The starting design is a nanobody that leans its CDR loops against a helical stretch of its target, a DUF4258 domain-containing protein from Chloroflexota. Every structure and effect on binding described here is a computed estimate, and none has been measured.

Target sequence: MSANLVITDHARQRMARRNVSKQQLSFILEHGEETHCAGARLVHLRRKDIPEPLRRVDKFARLEGVTVVLSSDSPTVMTVWRNRRHGLRRIRDKPRYSC

Starting nanobody: QVQLVEYGGGSVQAGGYLRLSCVASGSTFSLGGMGWYRQAPGKERELVASIYSYGLPNYADSVKGRFTISRDNAKNTVYLQMNSLKPEDTAVYYCAAWRRASRRFAYWGQGTQVTVSS

Computed backbone of the complex, before any changes:
């Protein structure tokens, strides 16, 4: 995780509620697929984004389906969410602002 | 735009030690992994050690147990502690860094010479 990453109070609360540590956040940001959506960048972690050896490690495997929402033009984490059981389709069905 | 600068190269006797450092500057938020490659004369450049932004290291078999990679994210710096050096470790050592979410990009330093004498 770079020295310039900023985590908002809202994002910190969401991370705590979902049991996502700063290390796990960095993991998602390093490996996840980035999508640019209307004023935000979304970094979503799919199973295939998890390095093969780490798919067997619960600390990282459990992060599948987590999305980190970044400001569009700064290293600011705005919030964190988890897609529901049908996650990727649910993301695509959201209003255009989210994608 | 990331710039990488290596420090700490030099000459030592076999059995000695050196510590290399590499400082990244510029758009460092875009970085994921960082690491070290080396190239001896007449040989291909090879990975020595790498470390992800979240702290997991990886080592070439030839250096496991002798070299230690570490990373200070607050300083955008990666270190390579090289112990029990052997003449076959003689090479130019290059710092490298990868973009997050894209394994196709790498940034390279200019290299620092490490020479291990018998």
């Amino acid at each position: 995780m770079s020295a310039n990453l900023v985590i908002t109070d809202h994002a910190r609360q969401r991370m705590a509620r979902r049991n996502v540590s700063k290390q796990q956040l960095s993991f998602i940001l390093e490996h996840g697929e980035e999508t640019h959506c209307a004023g935000a960048r979304l970094v979503h972690l799919r199973r295939k984004d998890i390095p093969e050896p780490l798919r067997r490690v619960d600390k990282f495997a459990r992060l599948e389906g987590v999305t980190v929402v970044l400001s569009s033009d700064s290293p600011t984490v705005m919030t964190v969410w988890r897609n529901r059981r049908h996650g990727l389709r649910r993301i695509r069905d959201k209003p255009r602002y989210s994608c | 735009q990331v710039q990488l600068v290596e420090y700490g190269g030099g000459s030592v006797q076999a059995g000695g030690y050196l510590r290399l450092s590499c400082v990244a500057s510029g758009s460092t938020f875009s970085l994921g992994g960082m690491g070290w490659y080396r190239q001896a004369p007449g040989k291909e450049r090879e990975l020595v050690a790498s470390i992800y932004s979240y702290g997991l290291p990886n080592y070439a078999d030839s250096v496991k147990g002798r070299f230690t990679i570490s990373r200070d994210n607050a300083k955008n710096t990666v270190y390579l502690q090289m112990n029990s050096l052997k003449p076959e470790d003689t090479a130019v050592y290059y710092c490298a860094a990868w973009r997050r979410a894209s394994r196709r990009f790498a940034y390279w330093g200019q290299g620092t010479q490490v020479t291990v004498s018998s």

Numbering runs sequentially along each chain, without an antibody scheme. In the nanobody's CDR2, Y54 lies against target S26, F27, E30, H31 and F60, hydrogen bonding to H31 and, through its backbone, to Q23. Nanobody Y52 rests on target E30 and H31, and nanobody L56 on target L54. Target E30 also forms hydrogen bonds with nanobody G33, S53 and A101. In CDR1, F29 covers target S2, L5, L70 and P75, while R100 in CDR3 lies over target L29 and E30. Each candidate mutates the nanobody and is compared with the parent sequence, the best design so far.

What do Y54W and L56I do in CDR2?

Prediction: The candidate is predicted to bind far worse, and no reliable pose emerges. Tryptophan is bulkier than tyrosine and lacks its hydroxyl, so it may fit poorly beside target F27 and H31. Isoleucine could also disturb the contact with target L54.

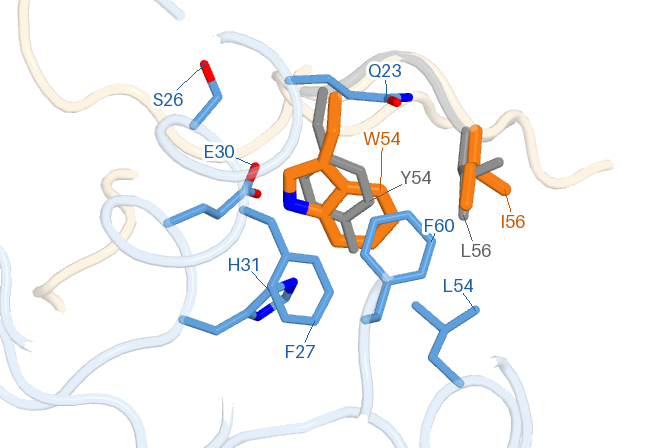
Y54W and L56I on the parent's pose near target F27, H31 and L54, with old side chains gray, new ones orange and target residues blue. Throughout, dashed lines are the polar contacts of just the one model drawn; the text counts only contacts that most of the models share.

How does Y54D with R100L fare?

Prediction: Binding is expected to be much worse, with the placement uncertain. Aspartate removes the ring and would bring a negative charge near target E30. Leucine cannot supply arginine's side-chain hydrogen bond to the backbone of target L29.

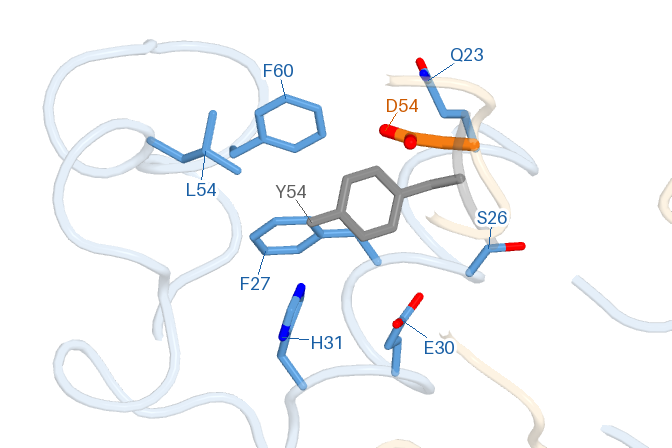
Y54D on the parent's pose near target F27, E30 and H31.

What follows from F29M and R100N?

Prediction: This pair is also predicted to bind far worse and yields no trustworthy complex. Methionine replaces the ring against target L5 and P75, and asparagine offers less surface to target L29 and E30. Either could be responsible.

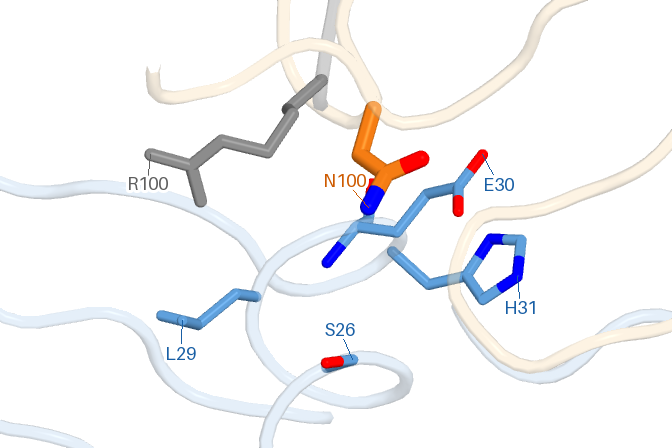
R100N on the parent's pose near target L29 and E30.

What happens with R100F, A101R and R103K in CDR3?

Prediction: The candidate is predicted to bind better and becomes the parent sequence. F100 still covers target L29 and E30, without a positive charge near target R41. Where alanine offered only a backbone bond to target E30, R101 also stretches across G32 and V43, bonds to the L29 backbone and forms a salt bridge with E34. These additions plausibly outweigh its own proximity to R41, though no mutation is isolated. Position 103 makes no lasting contact before or after. Nanobody W98 gains a hydrogen bond to target E30, while F29 leaves target L70.

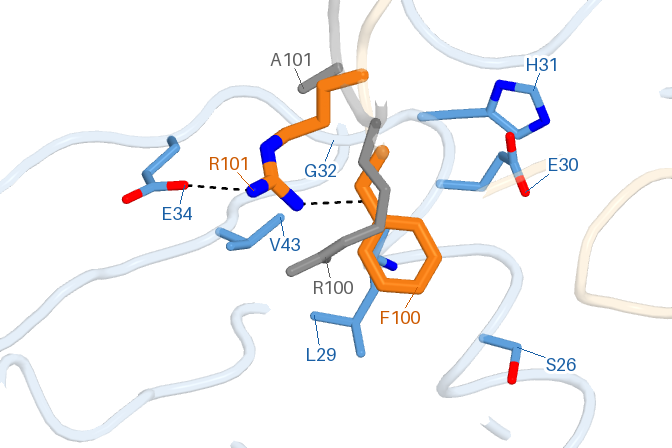
A101R and R100F beside target L29, E30, E34 and V43.

Where do F29V and R101V lead?

Prediction: Modelled binding is far worse, with no dependable pose. Valine at 101 cannot form the salt bridge with target E34, a likely cost. The other valine replaces the ring that rested on target P75.

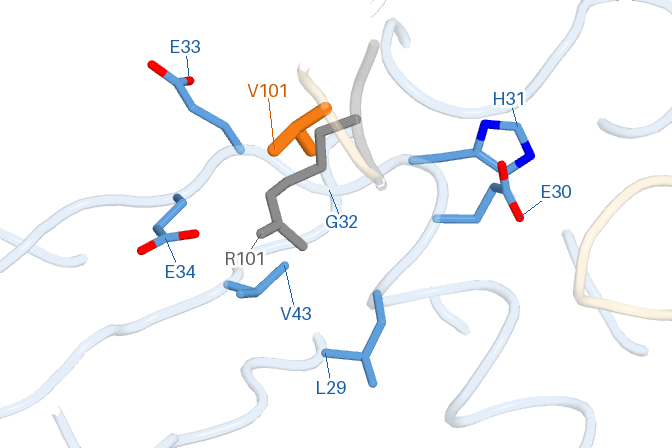
R101V on the parent's pose near target G32, E34 and V43.

What is the effect of T28Q, F29L and Y54M?

Prediction: They are predicted to bind much worse, and the complex is left unresolved. In the parent, T28 hydrogen bonds to target S2 and N4, which longer glutamine may disrupt. Both other mutations remove rings, and methionine is a poor substitute for tyrosine's hydrogen bond to target H31.

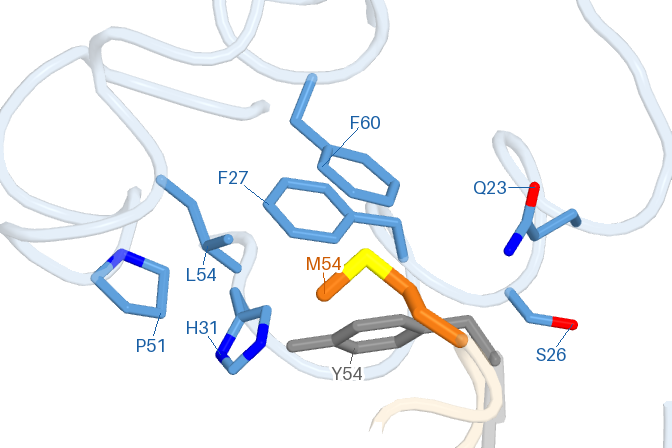
Y54M on the parent's pose near target F27, H31 and F60.

How do T28Y, S53T and R101T compare with the parent?

Prediction: The candidate is expected to bind far worse. T53 preserves serine's bonds to target E30, but Y28 gives up target S2 and N4 and merely brushes P75. T101 still meets target E34 and V43, with a neutral hydrogen bond replacing the salt bridge. Nanobody Y54 also loses target F60. The losses at 28 and 101 seem the likelier causes.

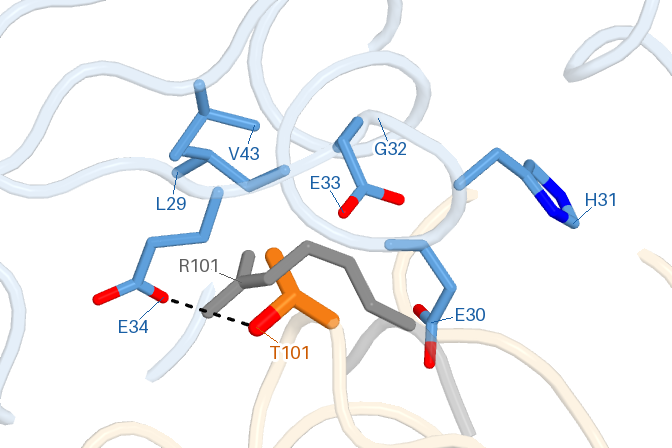
R101T beside target L29, E34 and V43.

What about T28Y with R101L?

Prediction: Again, predicted binding is far worse. Y28 only grazes target N4. Leucine lies against target L29, E34 and V43 but makes none of arginine's polar bonds, suggesting that hydrophobic contact is insufficient here. Nanobody W98 also loses its bond to target E30, and F29 trades target P75 for a backbone bond to N4.

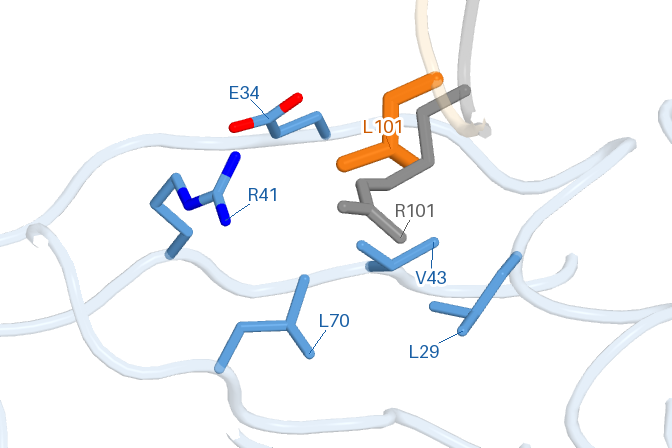
R101L near target L29, E34 and V43, with the parent laid onto the new pose.

What comes of Y52E, L56I and F100L?

Prediction: The trio is predicted to bind much worse, without a credible pose. Glutamate would put a negative charge where tyrosine rested on target E30, inviting repulsion. Leucine removes the flat ring over target L29 and E30, and isoleucine reshapes the contact with target L54.

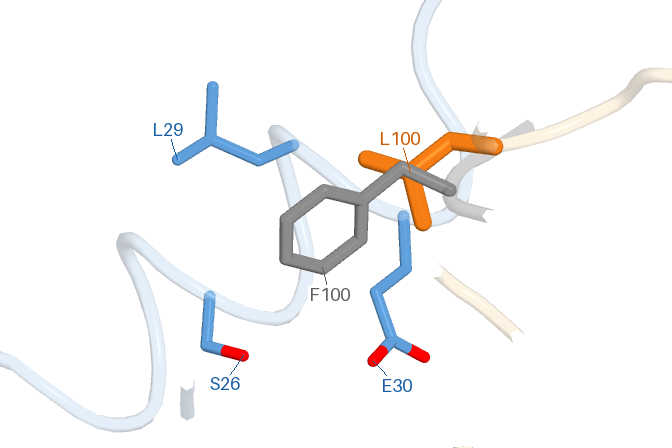
F100L beside target S26, L29 and E30.

How does the nanobody respond to F29E and Y54W?

Prediction: It is computed to bind far worse and cannot be placed reliably. Glutamate puts a charge where phenylalanine met nonpolar target P75. Tryptophan has now fared badly with different partners, hinting that the site by target H31 needs more than just an aromatic ring.

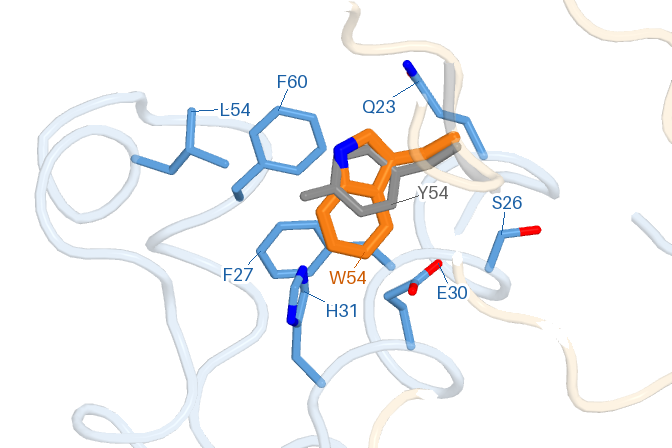
Y54W on the parent's pose near target F27, H31 and F60.

What results from T28Y, Y54H and F100N?

Prediction: Binding is predicted to be far worse. The nanobody shifts, and H54 keeps target F27 and the bond to H31 but loses Q23, S26, E30 and F60. N100 leaves target L29 and E30 to bond with E34, while Y28 scarcely reaches N4. Nanobody R99 picks up target A3 and L5, apparently too little to make up for the lost packing.

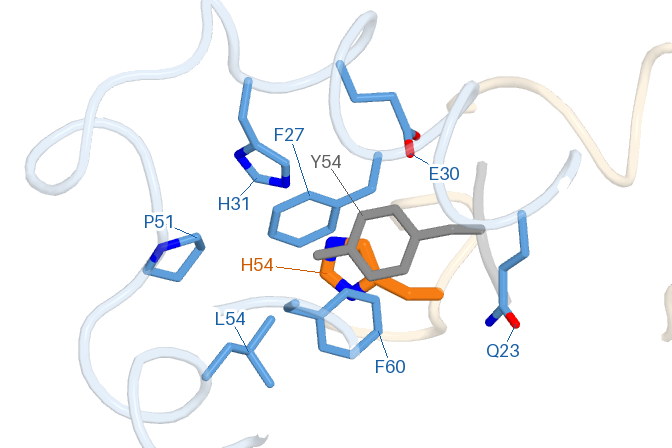
Y54H beside target F27, H31 and F60.

What changes with F29S and L56V?

Prediction: This candidate is predicted to bind better, and both mutations pass into the parent sequence. Serine only skims target N4, L5, V6 and P75, while valine meets target F60 where leucine met L54. Nanobody M34 and R71 gain target M1, and F100 gains L5, although R101 loses a backbone-to-backbone bond with target E30. Smaller side chains may let the surfaces settle together, but neither mutation can be credited alone.

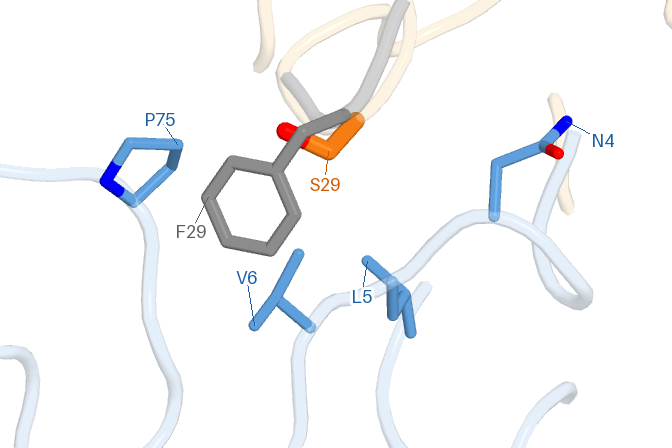
F29S near target N4, L5, V6 and P75, with the parent laid onto the new pose.

How do S29Q and Y54I turn out?

Prediction: Expected binding is much worse, and no clear pose forms. Branched isoleucine has neither tyrosine's flat face for target F27 nor a polar group for H31. Glutamine adds length where serine lightly met target N4 and P75.

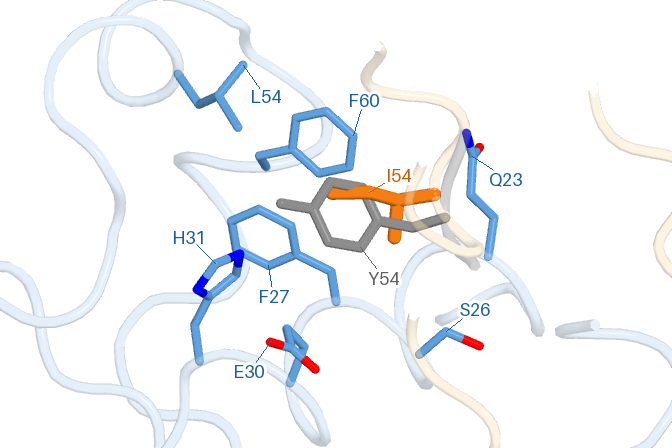
Y54I on the parent's pose near target F27, H31 and F60.

What do Y52P, S53T and F100G bring?

Prediction: They are predicted to bind far worse, leaving the arrangement in doubt. Proline removes the aromatic ring against target E30 and H31 and may distort CDR2. Glycine strips away the side chain covering target L5, S26, L29 and E30. Threonine is a milder change where serine touches target M1.

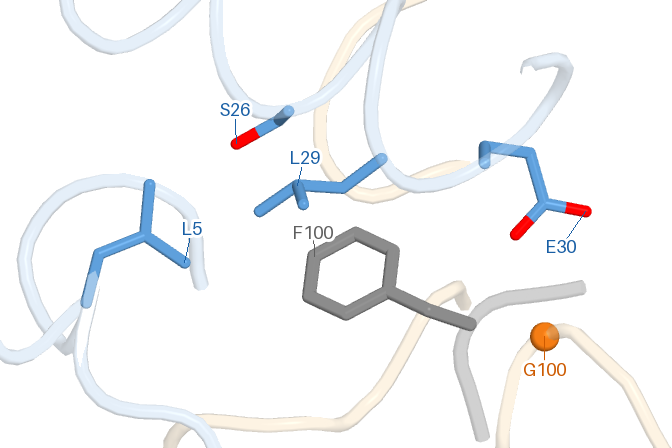
F100G on the parent's pose near target L5, L29 and E30.

What is the outcome of W98R with A106D?

Prediction: The pair is predicted to bind better and is carried into the parent sequence. R98 turns tryptophan's hydrogen bond with target E30 into a salt bridge, and nanobody G33 and S53 regain bonds to that glutamate. Nanobody M34 loses target M1, and F100 loses S26. Charge pairing is a plausible explanation, although D106, which like alanine has no stable target contact, could help indirectly.

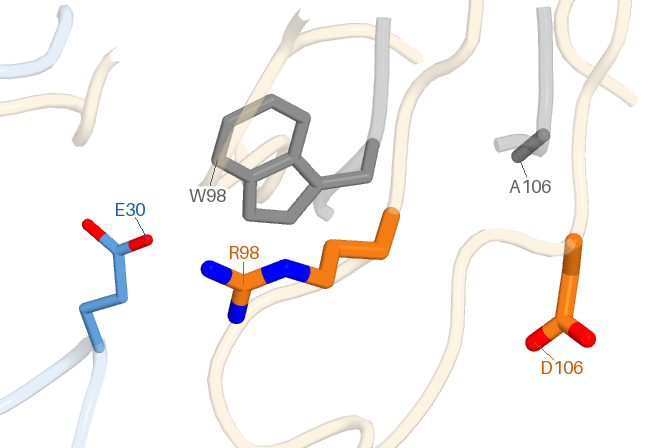
W98R and A106D, shown with target E30.

What if V56L, F100R and R101A restore three starting residues?

Prediction: The candidate is modelled as binding far worse. R100 takes over the salt bridge to target E34 but leaves L29 and E30, and A101 keeps only a backbone bond to E30. The nanobody shifts, bringing L56 to target Q23 and pulling Y54 off S26 and F27. The salt bridge therefore seems to help only when the surrounding packing is preserved.

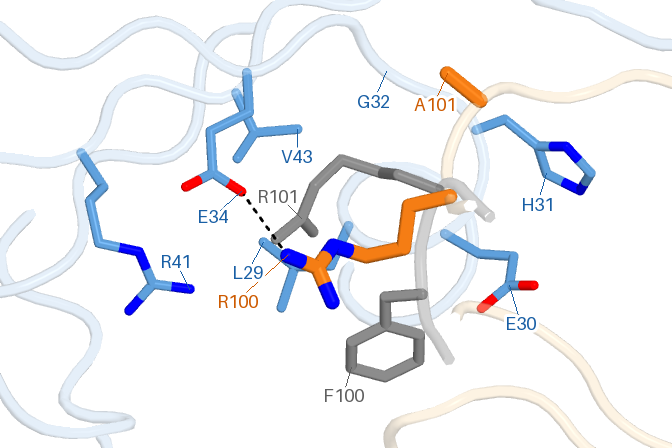
R101A and F100R beside target L29, E30, E34 and R41.

How do Y54S and R101M affect the complex?

Prediction: Predicted binding is much worse, with no convincing placement. Serine has a hydroxyl but is too short to fill tyrosine's space by target F27 and F60. Methionine has much of arginine's length but no charge for target E34.

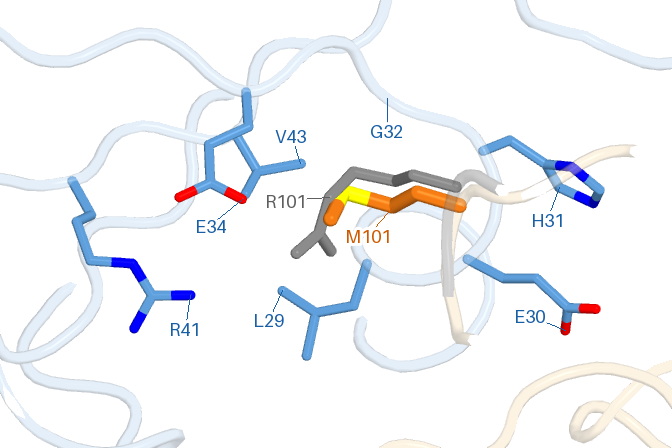
R101M on the parent's pose near target E34, R41 and V43.

What follows Y52N, S53A and F100L?

Prediction: This combination is expected to bind far worse, and its pose is unreliable. All three positions touch target E30 in the parent. Asparagine and leucine remove the rings flanking it and alanine removes a hydroxyl bonded to it, so the losses may compound.

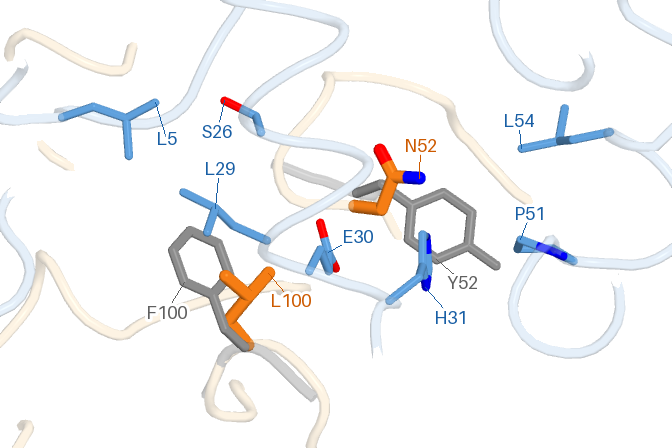
Y52N and F100L on the parent's pose near target L29, E30 and H31.

What happens with S29K, S53Q and G55V?

Prediction: The candidate is predicted to bind far worse and finds no well-defined position. Lysine adds charge near target N4 and P75, and glutamine may overshoot serine's bond to target E30. Valine could strain the loop where glycine just reaches target M1.

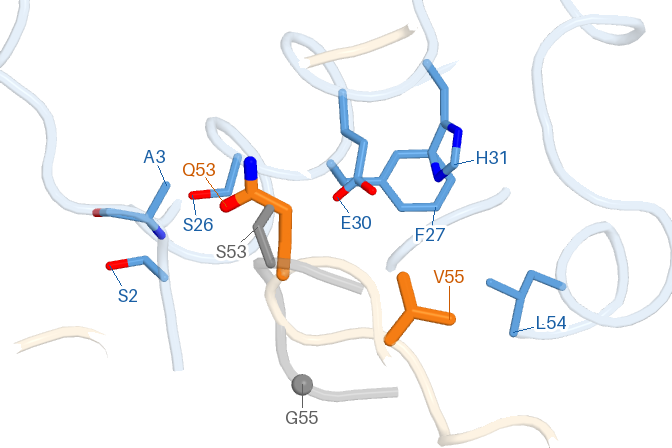
S53Q and G55V on the parent's pose near target S2, E30 and H31.

The best design overall carries F29S, L56V, W98R, R100F, A101R, R103K and A106D. It is predicted to bind far better than the start, with a confidently modelled interface.

Final nanobody: QVQLVEYGGGSVQAGGYLRLSCVASGSTSSLGGMGWYRQAPGKERELVASIYSYGVPNYADSVKGRFTISRDNAKNTVYLQMNSLKPEDTAVYYCAARRFRSKRFDYWGQGTQVTVSS

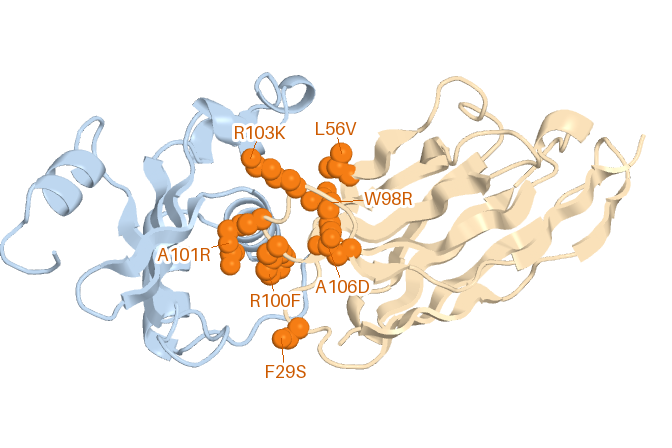
The final complex, with the target pale blue, the nanobody pale orange and side chains differing from the start as orange spheres.

The predictions favor a binder that surrounds target E30, with hydrogen bonds from G33 and S53, a positive charge at 98 and aromatic rings at 52 and 100. They favor tyrosine at nanobody position 54, which covers target F27 and F60 while bonding to H31, and arginine at 101, which spans target V43 and pairs with E34. Serine at 29 and valine at 56 suit the edges as a pair.

They disfavor acidic side chains beside target E30, tyrosine at nanobody position 28, removal of the rings at 52 and 100, and every tested replacement of Y54 or R101. Since all these mutations came in combinations, the recurring patterns deserve more trust than the verdict on any single residue.